# Minibinder variants against the CpcG4 linker domain

A tyrosine near the start of a helix marks this site on the PBS-linker domain of CpcG4, a phycobilisome rod-core linker polypeptide from Nostoc sp. A 68-residue minibinder faces it with two helices joined by a loop. All structures here are computed models, and the binding outcomes are predicted from them, not measured.

Target sequence: SSQNHRVTSFGAADQNEDTPYIYRIEDVSSYTDIQNIIWASYRQVFSEHEILKFNRQKTLESQVKNGSISVRDFIRGLAKSEAFYRLVVSVNNNYRLVDITLKRLLGRSSYNKDEQIAWSIVIGTKGFSGFVDALIDSEEYTKNFGENIVPYQRKRMEGRPHNLVTPRYGEDFQEKAGTVQ

Starting binder sequence: SEEERRERREEIASLREFIVKYRKFLREADANGGKGVTPEQIGAAQKELRDLEEELVALLAAEAADNQ

Here is the predicted structure of the unmutated complex.
Amino acid sequence: SSQNHRVTSFGAADQNEDTPYIYRIEDVSSYTDIQNIIWASYRQVFSEHEILKFNRQKTLESQVKNGSISVRDFIRGLAKSEAFYRLVVSVNNNYRLVDITLKRLLGRSSYNKDEQIAWSIVIGTKGFSGFVDALIDSEEYTKNFGENIVPYQRKRMEGRPHNLVTPRYGEDFQEKAGTVQ
Amino acid sequence: SEEERRERREEIASLREFIVKYRKFLREADANGGKGVTPEQIGAAQKELRDLEEELVALLAAEAADNQ
């Protein structure tokens, strides 16, 4: 099988911010197509650096290939992996980690520092794994990627929150604007 | 390099803003008797504030070293 077909398409999407190439499991018709889904997932979750053999998540790859987990669950597993913890979580302070993880799982930066603070508290109370679940299980993730689409960088939103997942609406937080002076 | 120094100064500014926001949150939670905020949330915020303050001290030390 040729590895170049989907890599070329992925590269074109990286250069065209207005029309990114979108990797969907429904479009898979060959072994090469599913490998492109897996590769795109690694590039999105781990950055564009090399994926080393020891960082491969062979069990998760087999599961998404055979359909026992969705792409959404594959992305979740990559973000919760020991490799991700070692390479990303353990080497970043929490406010950077929040921004990195939002970019990789939701395809956007944090809206503002208040959002970063709210998510940092989620990391502190529910762990990084709980933070990942909050993002992956969010309505925002569902609306943009559902079960079947590899996350991608979304169009930049300027200064206005809408349909953003944020923990300040969760049961674990009070209405901070009304109690912060 | 010049780029690294610019990035450090931007990070210092961001850390200062985060520290102000965390201090305000904690101060107001204390004044409100902790209403609507769990002890676990307060503890996480306190730890994050300490971590940010330590990082700020380190960055300021690096800035001072470059300026002399």
């Amino acid at each position: 099988s040729s590895q170049n077909h989907r890599v070329t398409s992925f590269g074109a999407a990286d250069q065209n911010e207005d029309t990114p190439y979108i990797y969907r499991i429904e479009d898979v018709s060959s072994y090469t197509d599913i490998q492109n889904i897996i590769w795109a997932s690694y590039r999105q979750v781990f950055s564009e650096h090399e994926i080393l053999k020891f960082n491969r998540q062979k069990t998760l790859e087999s599961q998404v290939k055979n359909g026992s987990i969705s792409v959404r669950d594959f992305i979740r597993g990559l973000a919760k992996s020991e490799a991700f913890y070692r390479l990303v979580v353990s080497v970043n302070n929490n406010y950077r980690l929040v921004d990195i993880t939002l970019k990789r799982l939701l395809g956007r930066s944090s809206y503002n520092k208040d959002e970063q603070i709210a998510w940092s508290i989620v990391i502190g109370t529910k762990g990084f794994s709980g933070f990942v679940d909050a993002l992956i299980d969010s309505e925002e993730y569902t609306k943009n990627f559902g079960e079947n689409i590899v996350p991608y960088q979304r169009k930049r939103m300027e200064g206005r929150p809408h349909n953003l997942v944020t923990p300040r609406y969760g049961e674990d937080f009070q209405e901070k604007a009304g109690t912060v002076q | 390099s010049e780029e690294e120094r610019r990035e450090r100064r931007e990070e210092i500014a961001s850390l200062r803003e985060f520290i102000v926001k965390y201090r305000k949150f904690l101060r107001e939670a204390d004044a409100n008797g902790g209403k609507g905020v769990t002890p676990e949330q307060i503890g996480a915020a306190q730890k994050e504030l300490r971590d940010l303050e330590e990082e700020l001290v380190a960055l300021l030390a690096a800035e001072a070293a470059d300026n002399q």

Each candidate is made from and compared with the reference, the best design so far, initially the starting binder.

## Helix 1 and the connecting loop

Candidate 1 carries L15D+F18L+N32R, all in helix 1. Binder L15 rests against target Y95, F18 lies among target Y95, K113, Q116 and I117, and N32 has no lasting contact. Predicted binding is stronger, and this becomes the reference.

L18 keeps the phenylalanine's partners except I117, while neither D15 nor R32 engages steadily. Elsewhere, binder Y22 gains a hydrogen bond to target S120. The smaller leucine may let the helix settle better, but no single substitution can be credited.

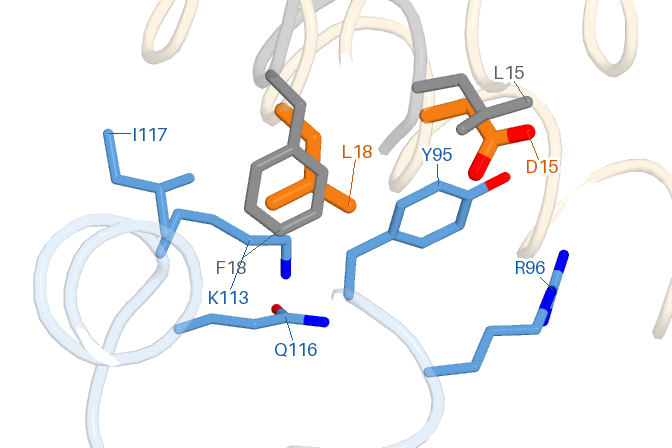
Binder F18L and L15D near target Y95, R96, K113, Q116 and I117, with old side chains gray, new ones orange and target residues blue. In every panel, a dashed line is a polar contact in that particular model; the discussion ignores those that don't recur across predictions.

Candidate 2 combines G36W+T38V+Q41W. In the binder loop, G36 grazes target G170 and F173, and T38 has no regular partner. Q41, on helix 2, sits against target I121, T125, Y169 and F173. Predicted binding is far weaker, and the binder cannot be placed reliably. Two bulky indole rings may overcrowd this end of the interface.

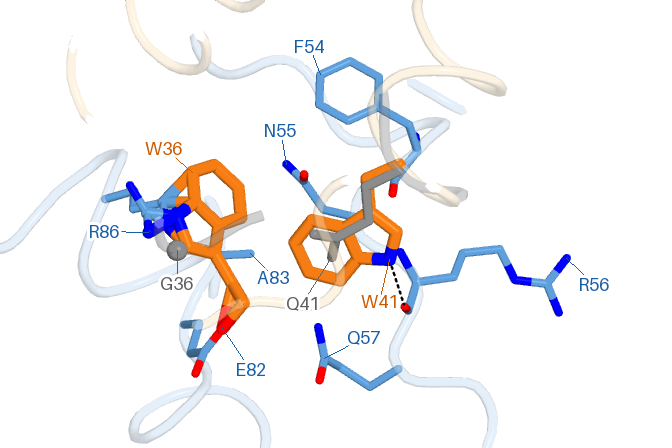
Binder Q41W and G36W with target F54, N55, R56 and R86, the old binder overlaid on the new pose.

## The two helical faces

Candidate 3 introduces E17D+E48M+L52V. Binder E17, on helix 1, forms a salt bridge with target K113. On helix 2, E48 hydrogen-bonds to the target's N94 side chain and the backbone of N94 and Y95, while L52 touches Y95. The result is much weaker predicted binding.

In a shifted pose, D17 scarcely reaches K113 and V52 loses Y95. M48 lies against target N94 and S120 without hydrogen bonds. Losing those polar links is a plausible cause, although both shortened side chains could contribute.

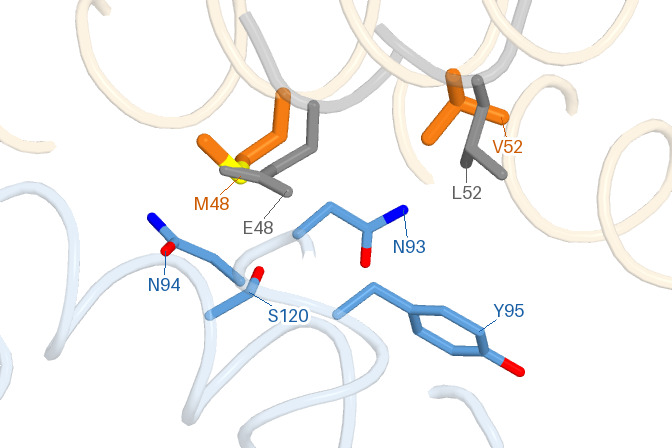
Binder E48M and L52V beside target N93, N94, Y95 and S120.

Candidate 4 pairs K21G+E55D. Binder K21, on helix 1, lies along target K113 and I117 and forms a salt bridge with D114. E55, on helix 2, hydrogen-bonds to target Y95 and pairs with R96. Predicted binding is about the same, so the reference stays.

G21 only brushes I117, while D55 keeps the R96 salt bridge. The pose shifts, adding a salt bridge from binder D15 to R96 and a backbone hydrogen bond between binder G36 and target G170. These gains may offset the losses.

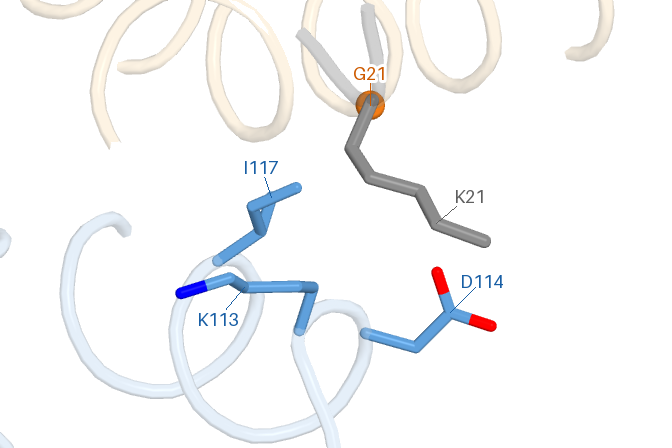
Binder K21G opposite target K113, D114 and I117.

Candidate 5 carries L18I+F25I+T38S. On helix 1, L18 contacts target Y95, K113 and Q116, and F25 contacts target I121 and Y169. Binder T38 has no steady partner. Predicted binding weakens.

The binder moves, leaving I18 against target Y95 and I117, I25 against I117, F173 and Q174, and S38 unengaged. Binder Y22 loses its hydrogen bond to target S120. Isoleucine branches close to the backbone and may fit this face less well at one or both positions.

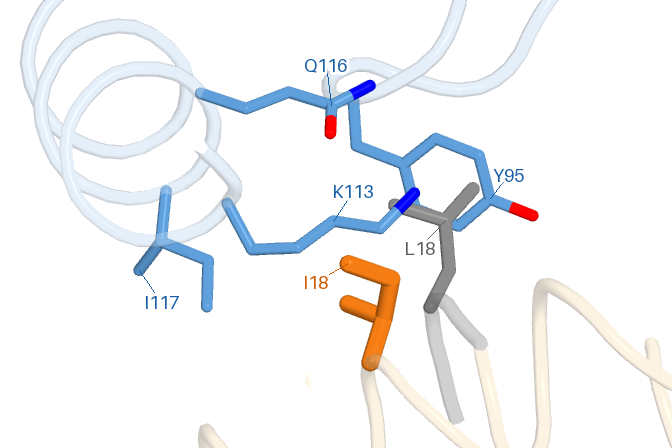
Binder L18I among target Y95, K113, Q116 and I117.

## The loop and the interface edges

Candidate 6 has the single loop substitution V37I, where valine lightly touches target F173. Predicted binding is weaker. I37 makes fuller contact with target Y169 and F173, while binder Q41 loses target T125 amid other gains and losses. The contacts do not clearly explain the decline.

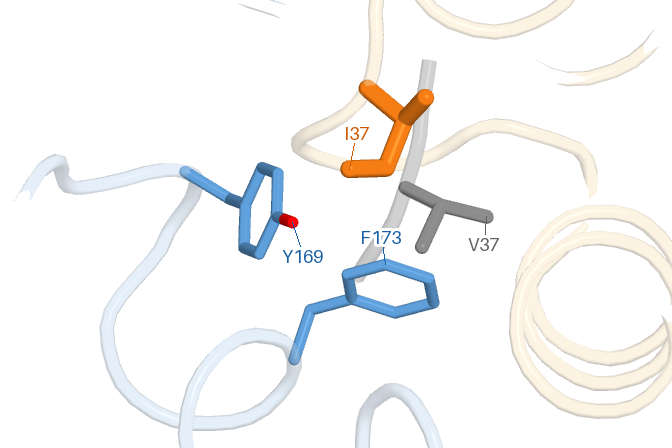
Binder V37I next to target Y169 and F173.

Candidate 7 combines K21V+D51M. Binder K21 supplies the salt bridge to target D114 and touches K113 and I117, while D51, on helix 2, rests on target N93. Predicted binding is far weaker, with no dependable pose. Since glycine is tolerated at position 21 in candidate 4, the lost salt bridge alone seems an unlikely cause. Valine's branching or the loss of polarity at 51 may matter more.

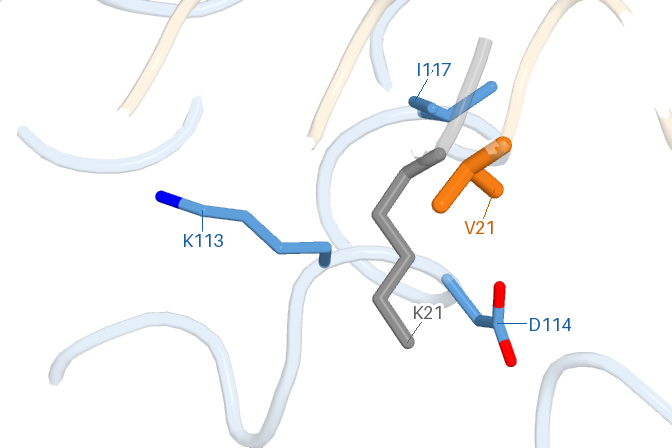
Binder K21V with target K113, D114 and I117.

## Along helix 2

Candidate 8 introduces Q41W+A45M. Both original residues touch target I121, and binder Q41 also reaches target T125, Y169 and F173. Much weaker predicted binding follows, and the model finds no convincing arrangement. Both candidates containing W41 fare badly, which suggests limited room near I121, though neither isolates that substitution.

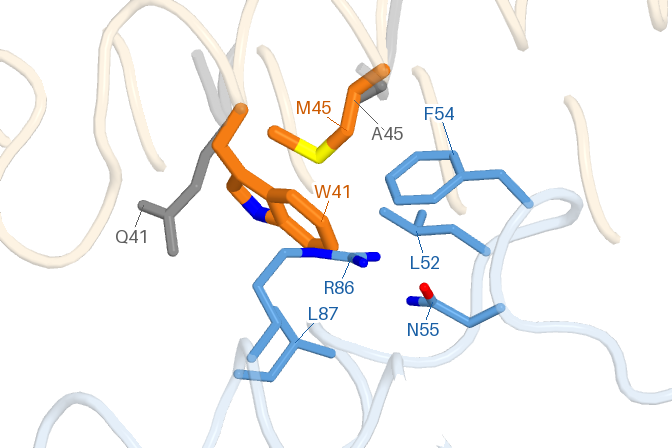
Binder Q41W and A45M with target L52, F54, N55, R86 and L87, the old binder overlaid on the new pose.

Candidate 9 makes only E48I, replacing the glutamate that hydrogen-bonds to target N94 and Y95. Predicted binding is far weaker, and the binder's placement is uncertain. Isoleucine's side chain cannot form hydrogen bonds, so it may leave polar target groups unsatisfied, as methionine may in candidate 3.

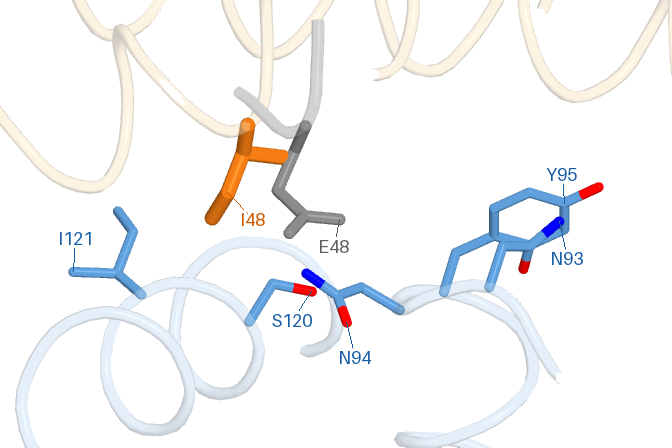
Binder E48I with target N93, N94, Y95, S120 and I121.

Candidate 10 carries A44M+L52W+E55Q. Binder A44 sits against target G124, L52 against target Y95, and E55 bonds with both Y95 and R96. The combination greatly weakens predicted binding and yields no trustworthy pose. An alanine facing a glycine suggests a close approach with little space for methionine. The bulk of W52 and the lost charge at 55 are also possible causes.

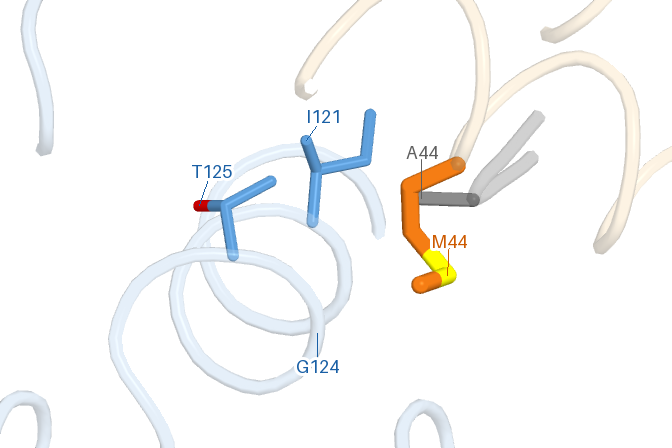
Binder A44M with target I121, G124 and T125.

Candidate 11 combines D15W+E48K+L52I. Binder D15 has no stable contact in the reference, E48 bonds to target N94 and Y95, and L52 leans on Y95. Predicted binding is much weaker, and no reliable complex emerges. A long, positive lysine may be a poor replacement for a hydrogen-bond acceptor, but its effect cannot be separated from the other two.

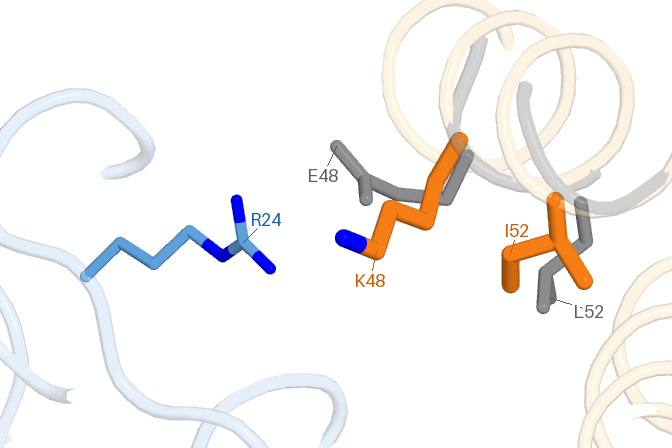
Binder E48K and L52I with target R24, the old binder overlaid on the new pose.

Candidate 12 makes only E48N, replacing the glutamate that engages target N94 and the backbone of Y95. Predicted binding is far stronger, and this becomes the reference.

N48 keeps a hydrogen bond to N94 and adds bonds to the side chain and backbone of target S120. Binder D15 also gains a salt bridge with target R96. Asparagine is shorter than glutamate and uncharged, and its amide can both donate and accept hydrogen bonds. It probably links N94 and S120 without the cost of burying a charge.

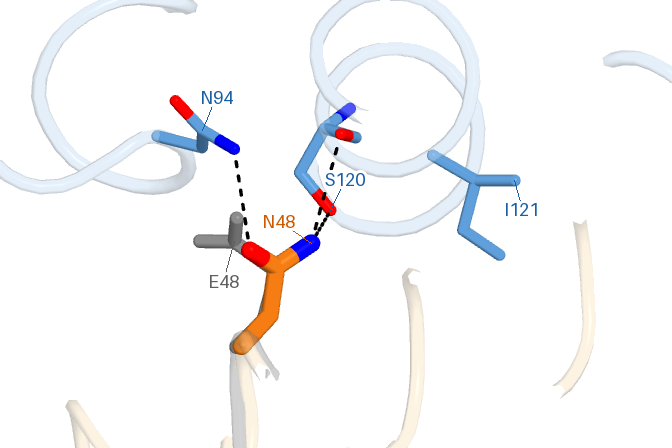
Binder E48N with target N94, S120 and I121, the old binder overlaid on the new pose.

## Around target Y95 and I117

Candidate 13 pairs K21G+L52A. Binder K21 touches target K113 and I117 and pairs with D114, while L52 contacts target Y95. Predicted binding is slightly stronger, and both substitutions pass into the reference.

G21 makes only glancing contact with I117, but A52 still reaches Y95. Binder E17 regains its salt bridge to target K113, and Q41 its contact with target T125. Smaller side chains may ease the fit, though the modest gain cannot be assigned to either.

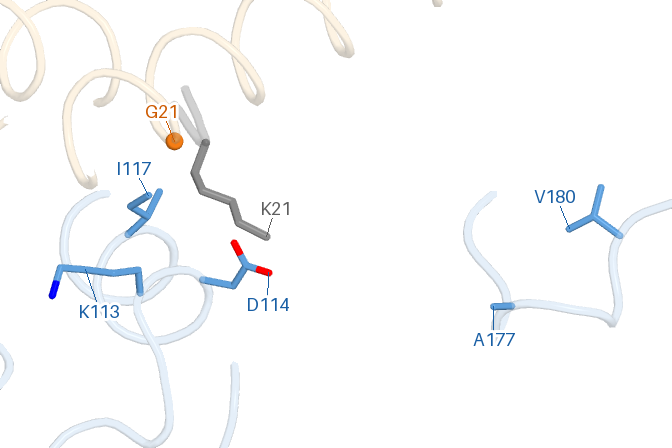
Binder K21G near target K113, D114, I117, A177 and V180.

Candidate 14 carries D15L, replacing the aspartate that forms a salt bridge with target R96. Predicted binding is essentially unchanged, and the reference keeps D15. L15 rests on target Y95 instead, so a nonpolar contact appears to compensate for the lost charge pair.

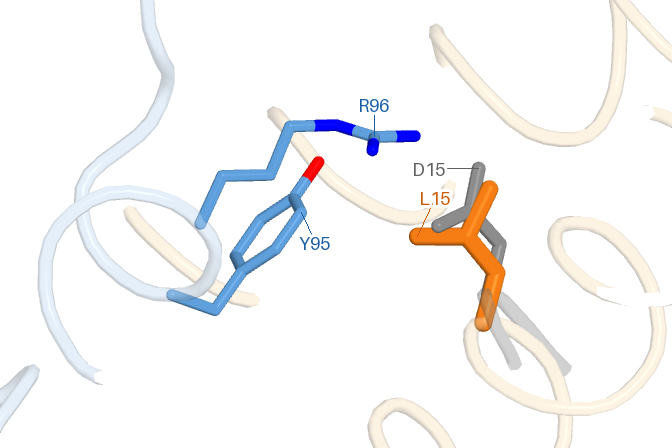
Binder D15L beside target Y95 and R96.

Candidate 15 combines D15W+Y22V on helix 1. Binder D15 pairs with target R96, and Y22 lies on target I117 while hydrogen-bonding to S120. Predicted binding stays about level, and neither substitution is kept.

W15 lies against target Y95 and R96, and V22 against Y95 and I117. Added nonpolar contact may balance the lost polar bonds. The tolerance of W15 here also suggests that candidate 11 suffers mainly from its other substitutions.

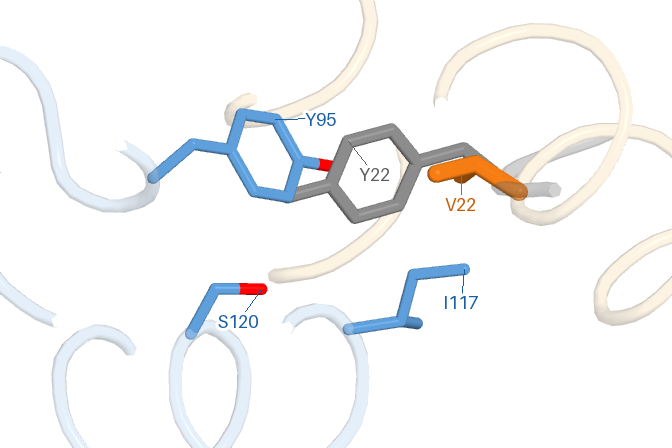
Binder Y22V near target Y95, I117 and S120.

## The interface as a whole

The best design is candidate 13, which differs from the start by L15D+F18L+K21G+N32R+E48N+L52A. Its predicted binding is far stronger than that of the starting binder, and its interface is modeled with confidence.

Final binder sequence: SEEERRERREEIASDRELIVGYRKFLREADARGGKGVTPEQIGAAQKNLRDAEEELVALLAAEAADNQ

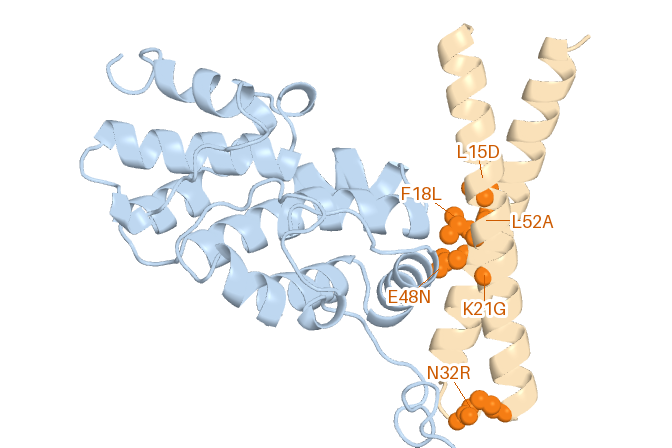
The whole final complex, with the target pale blue, the binder pale orange and side chains that differ from the start as orange spheres.

The predictions most clearly favor a short, neutral amide at binder position 48, bridging target N94 and S120. Around it, the best design places L18 against target Y95, K113, Q116 and I117, Y22 against I117 and S120, and F25 against I121 and Y169. Binder Q41, A44 and A45 cover the target surface around I121, and the acidic E17 and E55 meet target K113 and R96, respectively. Position 15 accepts acidic or nonpolar side chains, while 21 and 52 can be as small as glycine and alanine.

The predictions disfavor isoleucine at binder position 37 and, much more strongly, at 48. With less certainty, because the substitutions come in combinations, they also argue against methionine or lysine at 48, isoleucine at 18 or 25, the pair K21V+D51M, and added bulk at 36, 41, 44, 45 or 52. Overall, they favor a compact helix 2 face with well-placed hydrogen bonds.